# Reading the interface between a minibinder and a peroxiredoxin

The surface our binder covers lies on a glutathione-dependent peroxiredoxin from Gammaproteobacteria. It offers a leucine-rich patch where helix meets sheet, exposed backbone available for hydrogen bonding, and acidic side chains in nearby loops.

Target sequence: MLFAVPGAFTPTCSAKHLPGYVEHFEQFRKRGIEVLCTAVNDPFVMQAWGRSQLIPDGLHLLPDGNAELARALGLEIDASGSGMGLRSRRYALYADDAVVKALFVEEPGEFKVSAADYVLQHLPD

Starting binder, 79 residues: PSPASSAVAAQIRRARERGEPVRVYLLVRTRRGLRLYKIDVSDEPDITLEELRRRAVELVRRDGDEVVLEPKLVLDRAR

Folding the sequences together gives this model.
Amino acid sequence: MLFAVPGAFTPTCSAKHLPGYVEHFEQFRKRGIEVLCTAVNDPFVMQAWGRSQLIPDGLHLLPDGNAELARALGLEIDASGSGMGLRSRRYALYADDAVVKALFVEEPGEFKVSAADYVLQHLPD
Amino acid sequence: PSPASSAVAAQIRRARERGEPVRVYLLVRTRRGLRLYKIDVSDEPDITLEELRRRAVELVRRDGDEVVLEPKLVLDRAR
């Protein structure tokens, strides 16, 4: 399970999205599902954010600081109006044996379908 | 060698200094869909981006599929 946030240290990302995956981490682990978090931030920002969030061992942060993953998925967003530059839309991606089986993409400004509890209830078999 | 190859090597070197595993993730668009490969490169400090892309193409072909777009690299930081 790879989930993406618009940015480390931003309000919803820090208050809801990442904490939800931390809270449900054992449910993913017991099912053999690795949990990855990505954002368009450099590795130093991501590391500091991970430490501030007390993430468990085994929850990995993947810096996408040049937006390479975001662009490859076509899920980049221009956040220059907010002073954030190029960022990622909020989403969750489920892959099984390298095959992407599901992609849960949020509508702009929404937080629902990419949340940990939602994706756990909607994983394909 | 490309700037992305130099960035991979630098991240591997930094992780080795900390004694941490190094994994790279490649997003690959194929004829059958989308794939996300995890490759452990902890023992390969001199690995290039071209070698990583070539491995991704080979993995796709072993599964009877074909790459449509060049594999994209997203690097993991251990922990």
């Amino acid at each position: 399970m790879l989930f993406a946030v618009p940015g480390a240290f931003t309000p919803t990302c820090s208050a809801k999205h990442l904490p939800g995956y931390v809270e449900h981490f054992e449910q993913f682990r017991k099912r053999g599902i690795e949990v990855l978090c990505t954002a368009v931030n450099d590795p130093f920002v991501m590391q500091a954010w991970g430490r501030s969030q007390l993430i468990p061992d085994g929850l990995h942060l993947l810096p996408d600081g040049n937006a390479e993953l975001a662009r490859a998925l076509g899920l980049e967003i221009d956040a220059s109006g907010s002073g954030m530059g190029l960022r990622s839309r909020r989403y969750a991606l489920y892959a099984d044996d390298a095959v992407v089986k599901a992609l849960f993409v949020e509508e702009p400004g929404e937080f629902k379908v990419s949340a940990a509890d939602y994706v756990l209830q909607h994983l394909p078999d | 060698p490309s700037p992305a190859s130099s960035a991979v090597a630098a991240q591997i070197r930094r992780a080795r200094e900390r004694g941490e595993p190094v994994r790279v993730y490649l997003l690959v668009r194929t004829r059958r869909g989308l794939r996300l490969y995890k490759i452990d490169v902890s023992d390969e400090p001199d690995i290039t981006l071209e070698e990583l892309r070539r491995r991704a193409v080979e993995l796709v072909r072993r599964d009877g599929d074909e790459v449509v777009l060049e594999p994209k690299l997203v690097l993991d930081r251990a922990r």

The binder meets this surface mainly with three strands and the tail that follows them. All structures and binding outcomes here are computed predictions, not measurements. Each design mutates the baseline, meaning the best binder so far, and its mutations carry forward only if it becomes the new baseline.

## Design 1

Up, down or flat: where does binding go after mutating arginine 35 to alanine and leucine 36 to methionine?

Prediction: Down.

In the baseline's second strand, Arg35 grazes the target and Leu36 makes a backbone hydrogen bond with target Ala98. The variant cannot be placed reliably. These side chains may support the strand pairing, but we cannot blame either mutation alone.

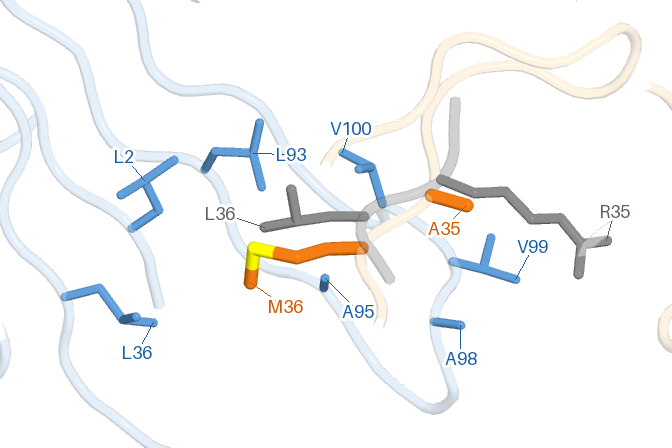
Binder arginine 35 to alanine and leucine 36 to methionine near target Ala98, Val99 and Val100, with old side chains gray, new ones orange and target residues blue. Here and below, any dashes link polar atoms that lie close in one sampled model; the text counts only contacts that most of the models share.

## Design 2

Does lysine 72 to valine strengthen or weaken the complex?

Prediction: It strengthens it, and this becomes the baseline.

On the binder's third strand, Lys72 rests against target Ala72, while valine reaches target Glu68 too. Valine is compact and favors strands, which may help seat this one against the target helix. Elsewhere, binder Leu36 gains contact with target Leu2, and binder Asp76 hydrogen-bonds to target His60.

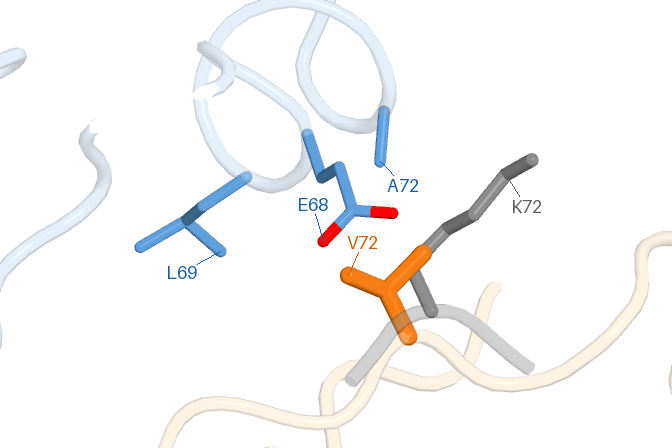
Binder lysine 72 to valine beside target Glu68, Leu69 and Ala72.

## Design 3

Were the binder to carry tyrosine 37 to leucine and arginine 77 to leucine, how would it fare?

Prediction: Likely on par with the baseline.

Binder Leu37 only brushes target Ala98, where tyrosine sits snugly, and binder Leu34 loses target Leu73. In the tail, Leu77 keeps arginine's contacts with target Pro43 and Pro63 and its backbone bond to target Leu61, suggesting that these need no positive charge.

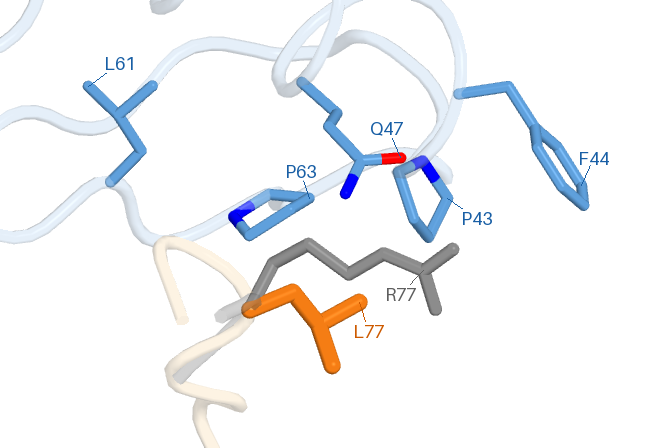
Binder arginine 77 to leucine near target Pro43, Leu61 and Pro63.

## Design 4

For binding, is tyrosine 37 to glutamine with arginine 79 to histidine an upgrade or a downgrade?

Prediction: Neither; a sideways move.

Binder Gln37 loosens the contact with target Ala98, and His79 gives up arginine's hydrogen bond to the backbone of target Ile55. Binder Arg35 now leans on target Ala98, perhaps compensating. Neither original side chain appears essential.

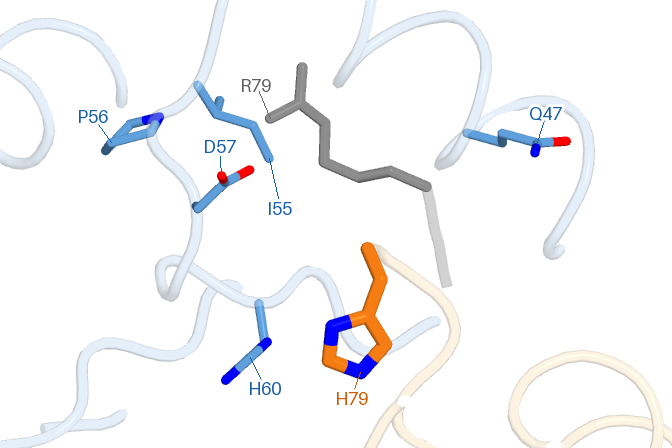
Binder arginine 79 to histidine near target Ile55 and Asp57.

## Design 5

Would the binder bind better or worse after leucine 27 to tyrosine and arginine 29 to tyrosine?

Prediction: Far worse, apparently.

On the baseline's first strand, Leu27 nestles among target Leu69, Ala72 and Leu73, while Arg29 hydrogen-bonds to the backbone of target Ala72. No dependable arrangement emerges for the variant. Two bulky rings may be more than the space against this helix can hold.

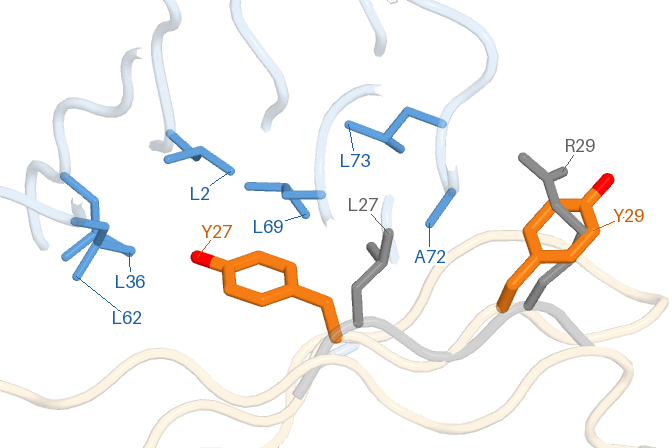
Binder leucine 27 to tyrosine and arginine 29 to tyrosine, overlaid on the baseline pose near target Leu69, Ala72 and Leu73.

## Design 6

How would you characterise binding after leucine 75 to isoleucine and alanine 78 to threonine?

Prediction: Essentially unchanged.

Either side chain at binder position 75 merely skims target Leu61, Leu62 and Pro63. Binder Thr78 adds a hydrogen bond to the backbone of target Leu61, where alanine has no lasting contact. Such a bond may only repay the cost of displacing water.

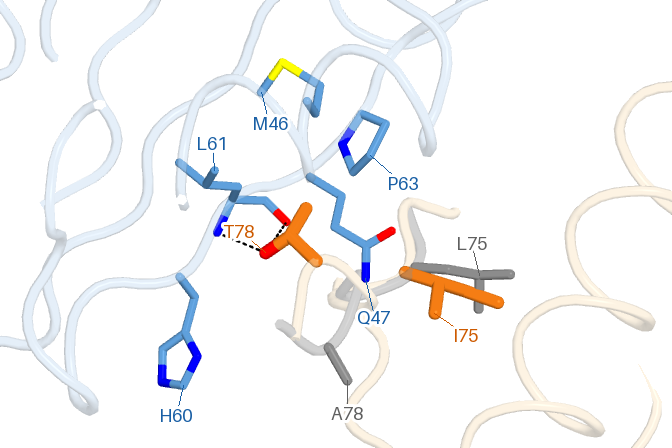
Binder leucine 75 to isoleucine and alanine 78 to threonine near target Gln47, Leu61 and Pro63.

## Design 7

Is binding up, down or flat after leucine 34 to methionine and arginine 79 to leucine?

Prediction: Flat.

Binder Met34, also hydrophobic, preserves leucine's contacts with target Leu73 and Val100, including the backbone pairing with the latter. Binder Leu79 trades the hydrogen bond to target Ile55 for contact with target Phe44, while binder Arg77 leaves target Pro43 and Pro63. The gains and losses may cancel.

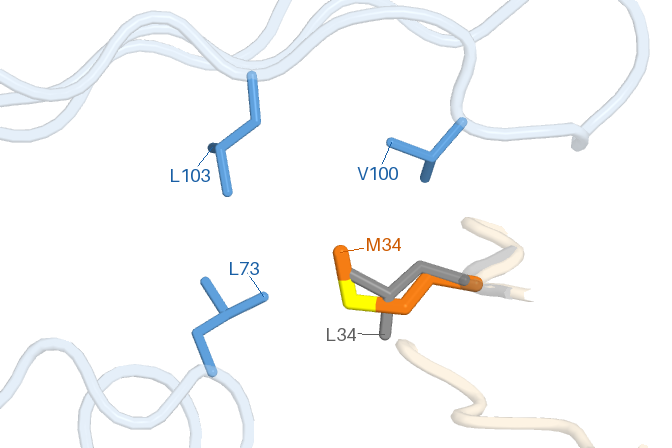
Binder leucine 34 to methionine beside target Leu73 and Val100.

## Design 8

Does arginine 77 to proline strengthen or weaken the complex?

Prediction: It does neither.

Proline stays against target Pro63 but loses target Pro43 and the backbone bond to target Leu61. It has no amide hydrogen to donate, although its rigidity may offset that cost in this tail.

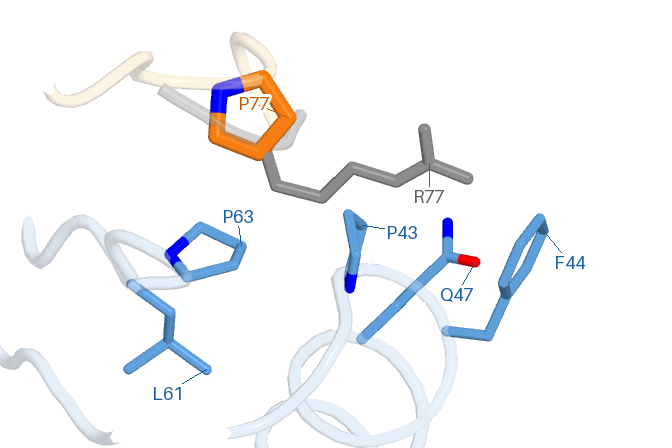
Binder arginine 77 to proline near target Pro43, Leu61 and Pro63.

## Design 9

Were the binder to carry glycine 33 to glutamate and alanine 78 to proline, how would it fare?

Prediction: Likely far better than the baseline, which it replaces.

Neither original loop residue holds a steady contact. Now binder Glu33 lies against target Val99, while binder Pro78 meets target Pro43 and Gln47 and hydrogen-bonds to the latter through its backbone. Nearby, binder Asp76 gains a bond to the backbone of target Leu61, and Arg77 shifts from target Pro43 to Met46.

Both mutations restrict backbone freedom, so they may hold the loops in shapes that suit the target. We cannot divide the credit between them.

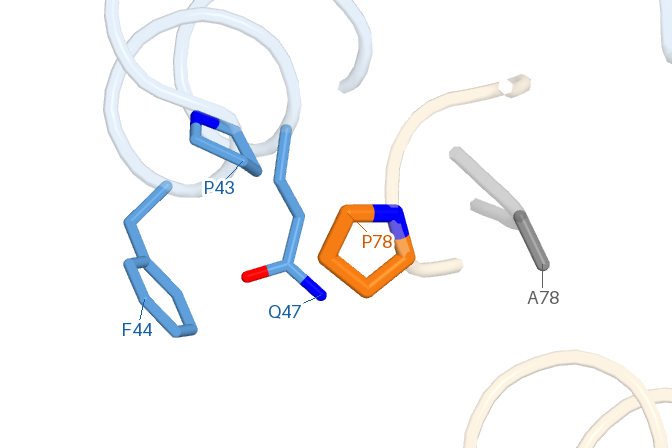
Binder alanine 78 to proline beside target Pro43, Phe44 and Gln47.

## Design 10

For binding, is leucine 27 to tryptophan an upgrade or a downgrade?

Prediction: A large downgrade.

Tryptophan keeps target Leu69 but exchanges target Ala72 and Leu73 for Leu2 and Leu93, and binder Leu36 loses its own contact with target Leu2. As the tyrosine design also suggests, this hydrophobic patch seems to fit leucine better than an aromatic ring.

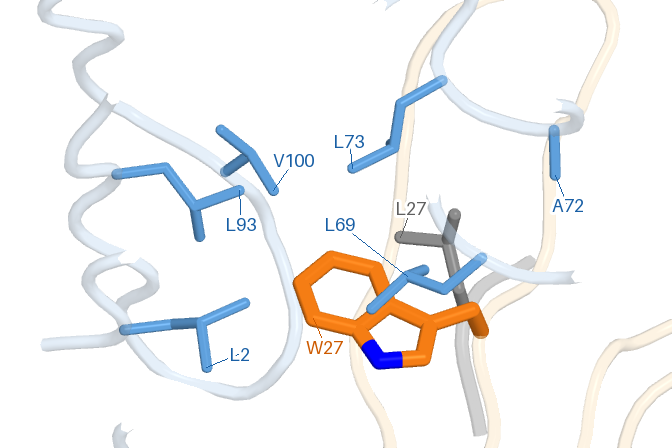
Binder leucine 27 to tryptophan among target Leu2, Leu69, Leu73 and Leu93.

## Design 11

Would the binder bind better or worse after proline 21 to arginine and valine 74 to leucine?

Prediction: Better, and both mutations join the baseline.

Binder position 21 has no persistent target contact before or after. On the third strand, Leu74 touches target Leu62 and Leu69 just as valine does, while binder Leu27 loses target Ala72. The longer side chain at 74 may fill the space more fully, but an indirect contribution from Arg21 remains possible.

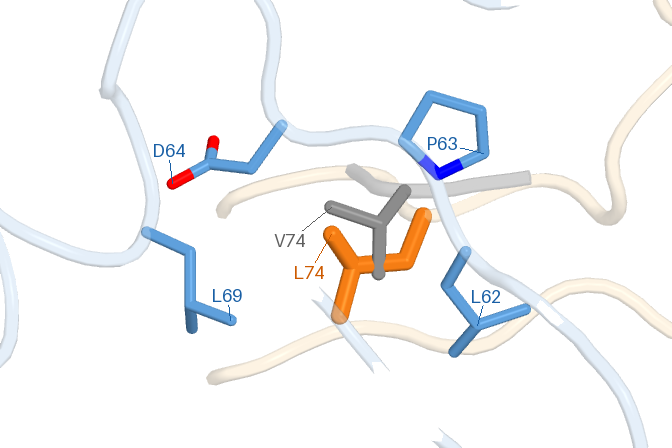
Binder valine 74 to leucine beside target Leu62 and Leu69.

## Design 12

How would you characterise binding after arginine 29 to glutamate and leucine 36 to lysine?

Prediction: Severely impaired.

In the baseline, these residues bond to the backbone of target Ala72 and Ala98, respectively; the variant's placement is uncertain. Glutamate cannot donate arginine's hydrogen bond, and lysine brings charge toward a hydrophobic surface. Either could be responsible.

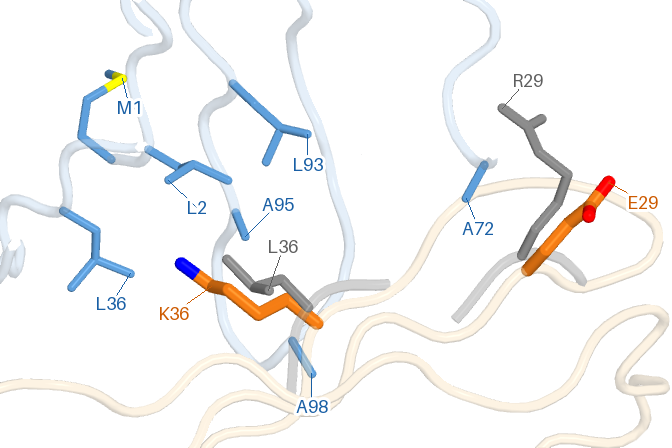
Binder arginine 29 to glutamate and leucine 36 to lysine, overlaid on the baseline pose near target Leu2, Ala72 and Ala98.

## Design 13

Up, down or flat: what happens to binding after aspartate 76 to proline and arginine 77 to proline?

Prediction: Down.

Binder Pro76 touches target Leu62 but forfeits aspartate's hydrogen bonds to target His60 and Leu61. Binder Pro77 loses its backbone bond to target Leu61, and Pro78 no longer nestles against target Pro43 and Gln47. Three consecutive prolines may be too stiff to follow this surface.

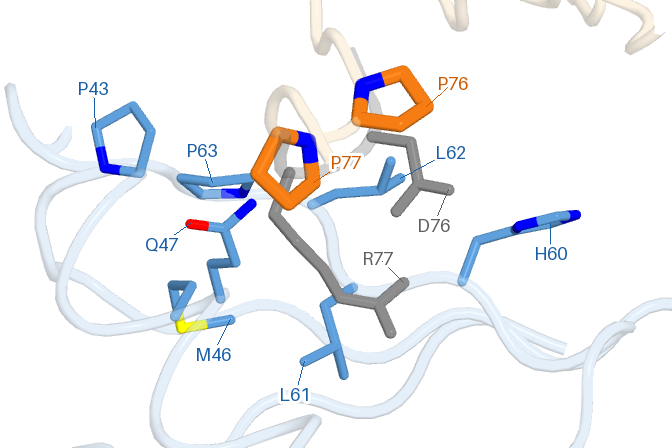
Binder aspartate 76 to proline and arginine 77 to proline near target His60, Leu61 and Leu62.

## Design 14

Does arginine 35 to lysine with leucine 74 to phenylalanine strengthen or weaken the complex?

Prediction: It weakens it.

Binder Lys35 sits more closely against target Ala98 and Val99 than arginine does. Binder Phe74 retains target Leu62 and Leu69, but its neighbor Val72 loses target Leu69. The ring may crowd the third strand, though its effect is not isolated.

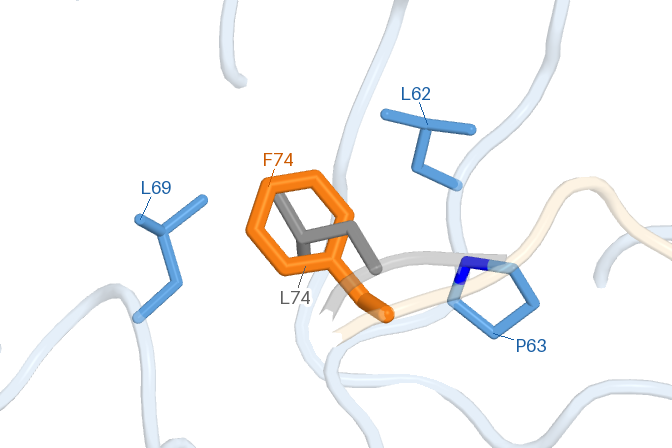
Binder leucine 74 to phenylalanine beside target Leu62, Pro63 and Leu69.

## Design 15

Were the binder to carry glutamate 70 to arginine and leucine 75 to isoleucine, how would it fare?

Prediction: Likely worse than the baseline.

Binder position 70 has no stable contact either way, and 75 remains marginal, so their contacts do not explain the result. The effect may be indirect, since the tail loses hydrogen bonds to target Leu61 and Gln47.

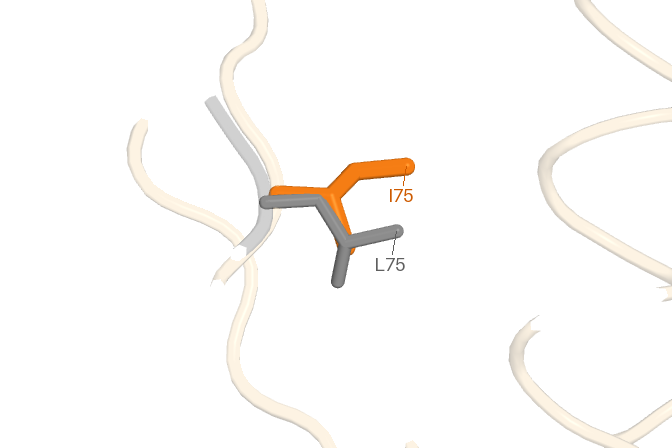
Binder leucine 75 to isoleucine, with no target residue close enough to draw.

## Design 16

For binding, is lysine 38 to arginine an upgrade or a downgrade?

Prediction: Neither; it stays level.

Both side chains form a salt bridge from the binder's second strand to target Glu34. Either way of presenting a positive charge appears to serve.

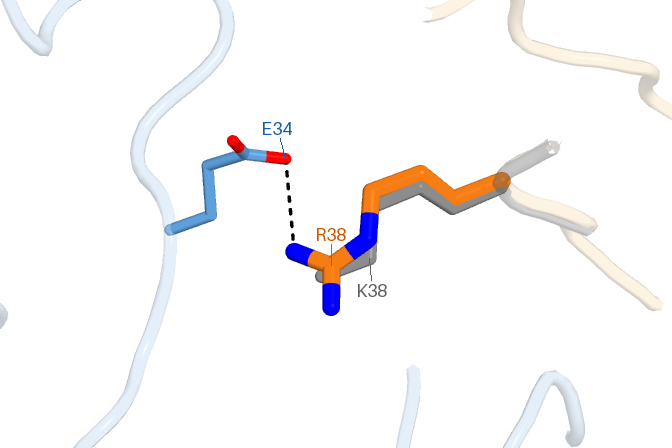
Binder lysine 38 to arginine beside target Glu34.

## Design 17

Would the present baseline bind better or worse after arginine 77 to proline?

Prediction: Worse, apparently.

Proline keeps target Pro63 but gives up target Met46, Gln47 and Leu61, including the backbone bond. Binder Asp76 also loses its bond to target Leu61, and Pro78 slips off target Pro43. Why is the same mutation neutral in design 8? The tail is now more closely engaged and probably has more to lose.

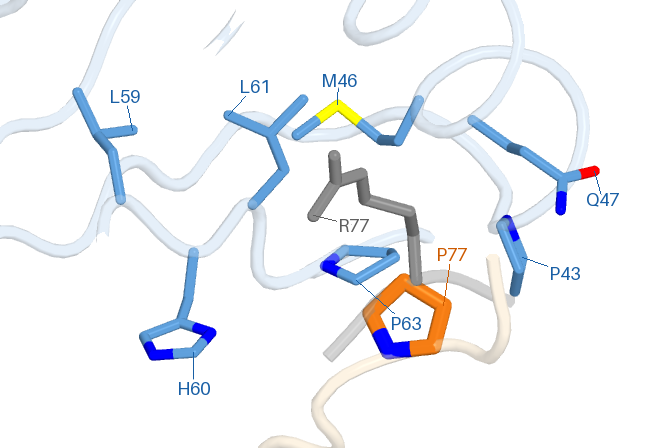
Binder arginine 77 to proline near target Met46, Gln47, Leu61 and Pro63.

## Design 18

How would you characterise binding after glutamate 17 to alanine?

Prediction: About the same.

This position lies in the binder's first helix, and neither residue makes sustained contact with the target. Alanine suits helices, so the fold is presumably undisturbed.

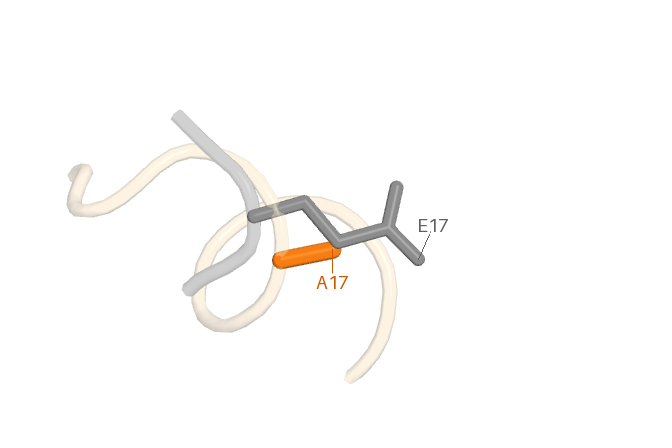
Binder glutamate 17 to alanine, with no target residue near enough to show.

## Design 19

Is binding up, down or flat after lysine 38 to histidine and leucine 75 to aspartate?

Prediction: Sharply down.

Histidine, shorter and mostly uncharged, loses the salt bridge to target Glu34. Binder Asp75 makes only glancing contact, like leucine, yet Asp76 loses its bond to target Leu61 and Arg77 leaves target Met46 and Gln47. The missing charge pair and a disturbed tail may both contribute.

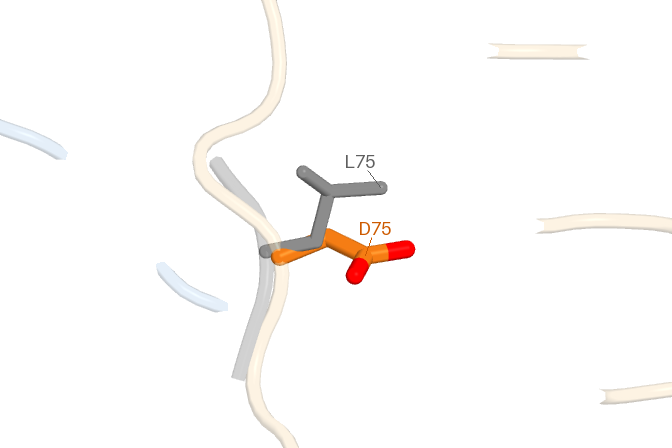
Binder leucine 75 to aspartate, with no target residue within drawing range.

## What this target wants from a binder

The best binder is design 11, predicted to bind far better than the start. It carries proline 21 to arginine, glycine 33 to glutamate, lysine 72 to valine, valine 74 to leucine and alanine 78 to proline.

Final sequence: PSPASSAVAAQIRRARERGERVRVYLLVRTRRELRLYKIDVSDEPDITLEELRRRAVELVRRDGDEVVLEPVLLLDRPR

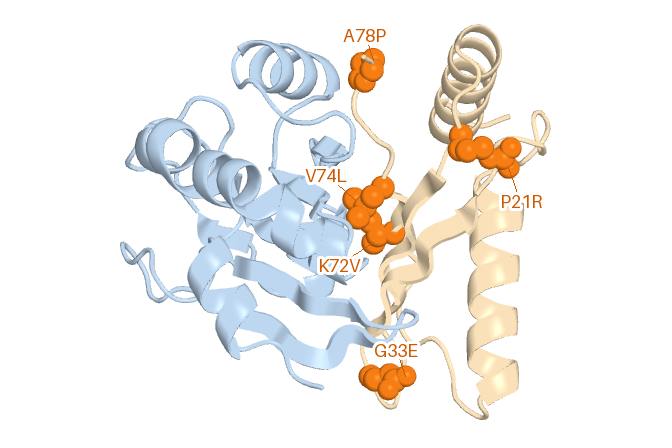
The final complex, with the target pale blue, the binder pale orange and side chains that differ from the start as orange spheres.

At the center, the predictions favor moderately sized aliphatic side chains: binder Leu27, Val72 and Leu74 together cover target Leu62, Leu69 and Leu73. Beside them, hydrophobic binder residues 34 and 36 pair through their backbones with target Val100 and Ala98.

Around that center, they favor polar partners. Binder Arg23, Tyr25 and a lysine or arginine at 38 engage target Glu34, while binder Arg29 bonds to the backbone of target Ala72. The tail's Asp76 and Arg77 hold target His60 and Leu61. Binder Glu33 and Pro78, favored as a pair, add contacts with target Val99, Pro43 and Gln47.

The predictions argue most directly against tryptophan at binder position 27, and against proline at 77 once the tail is closely engaged. Paired mutations also suggest avoiding an aromatic ring at binder position 74 or aspartate at 75, replacing binder Arg29 or Leu36, and removing the positive charge at 38.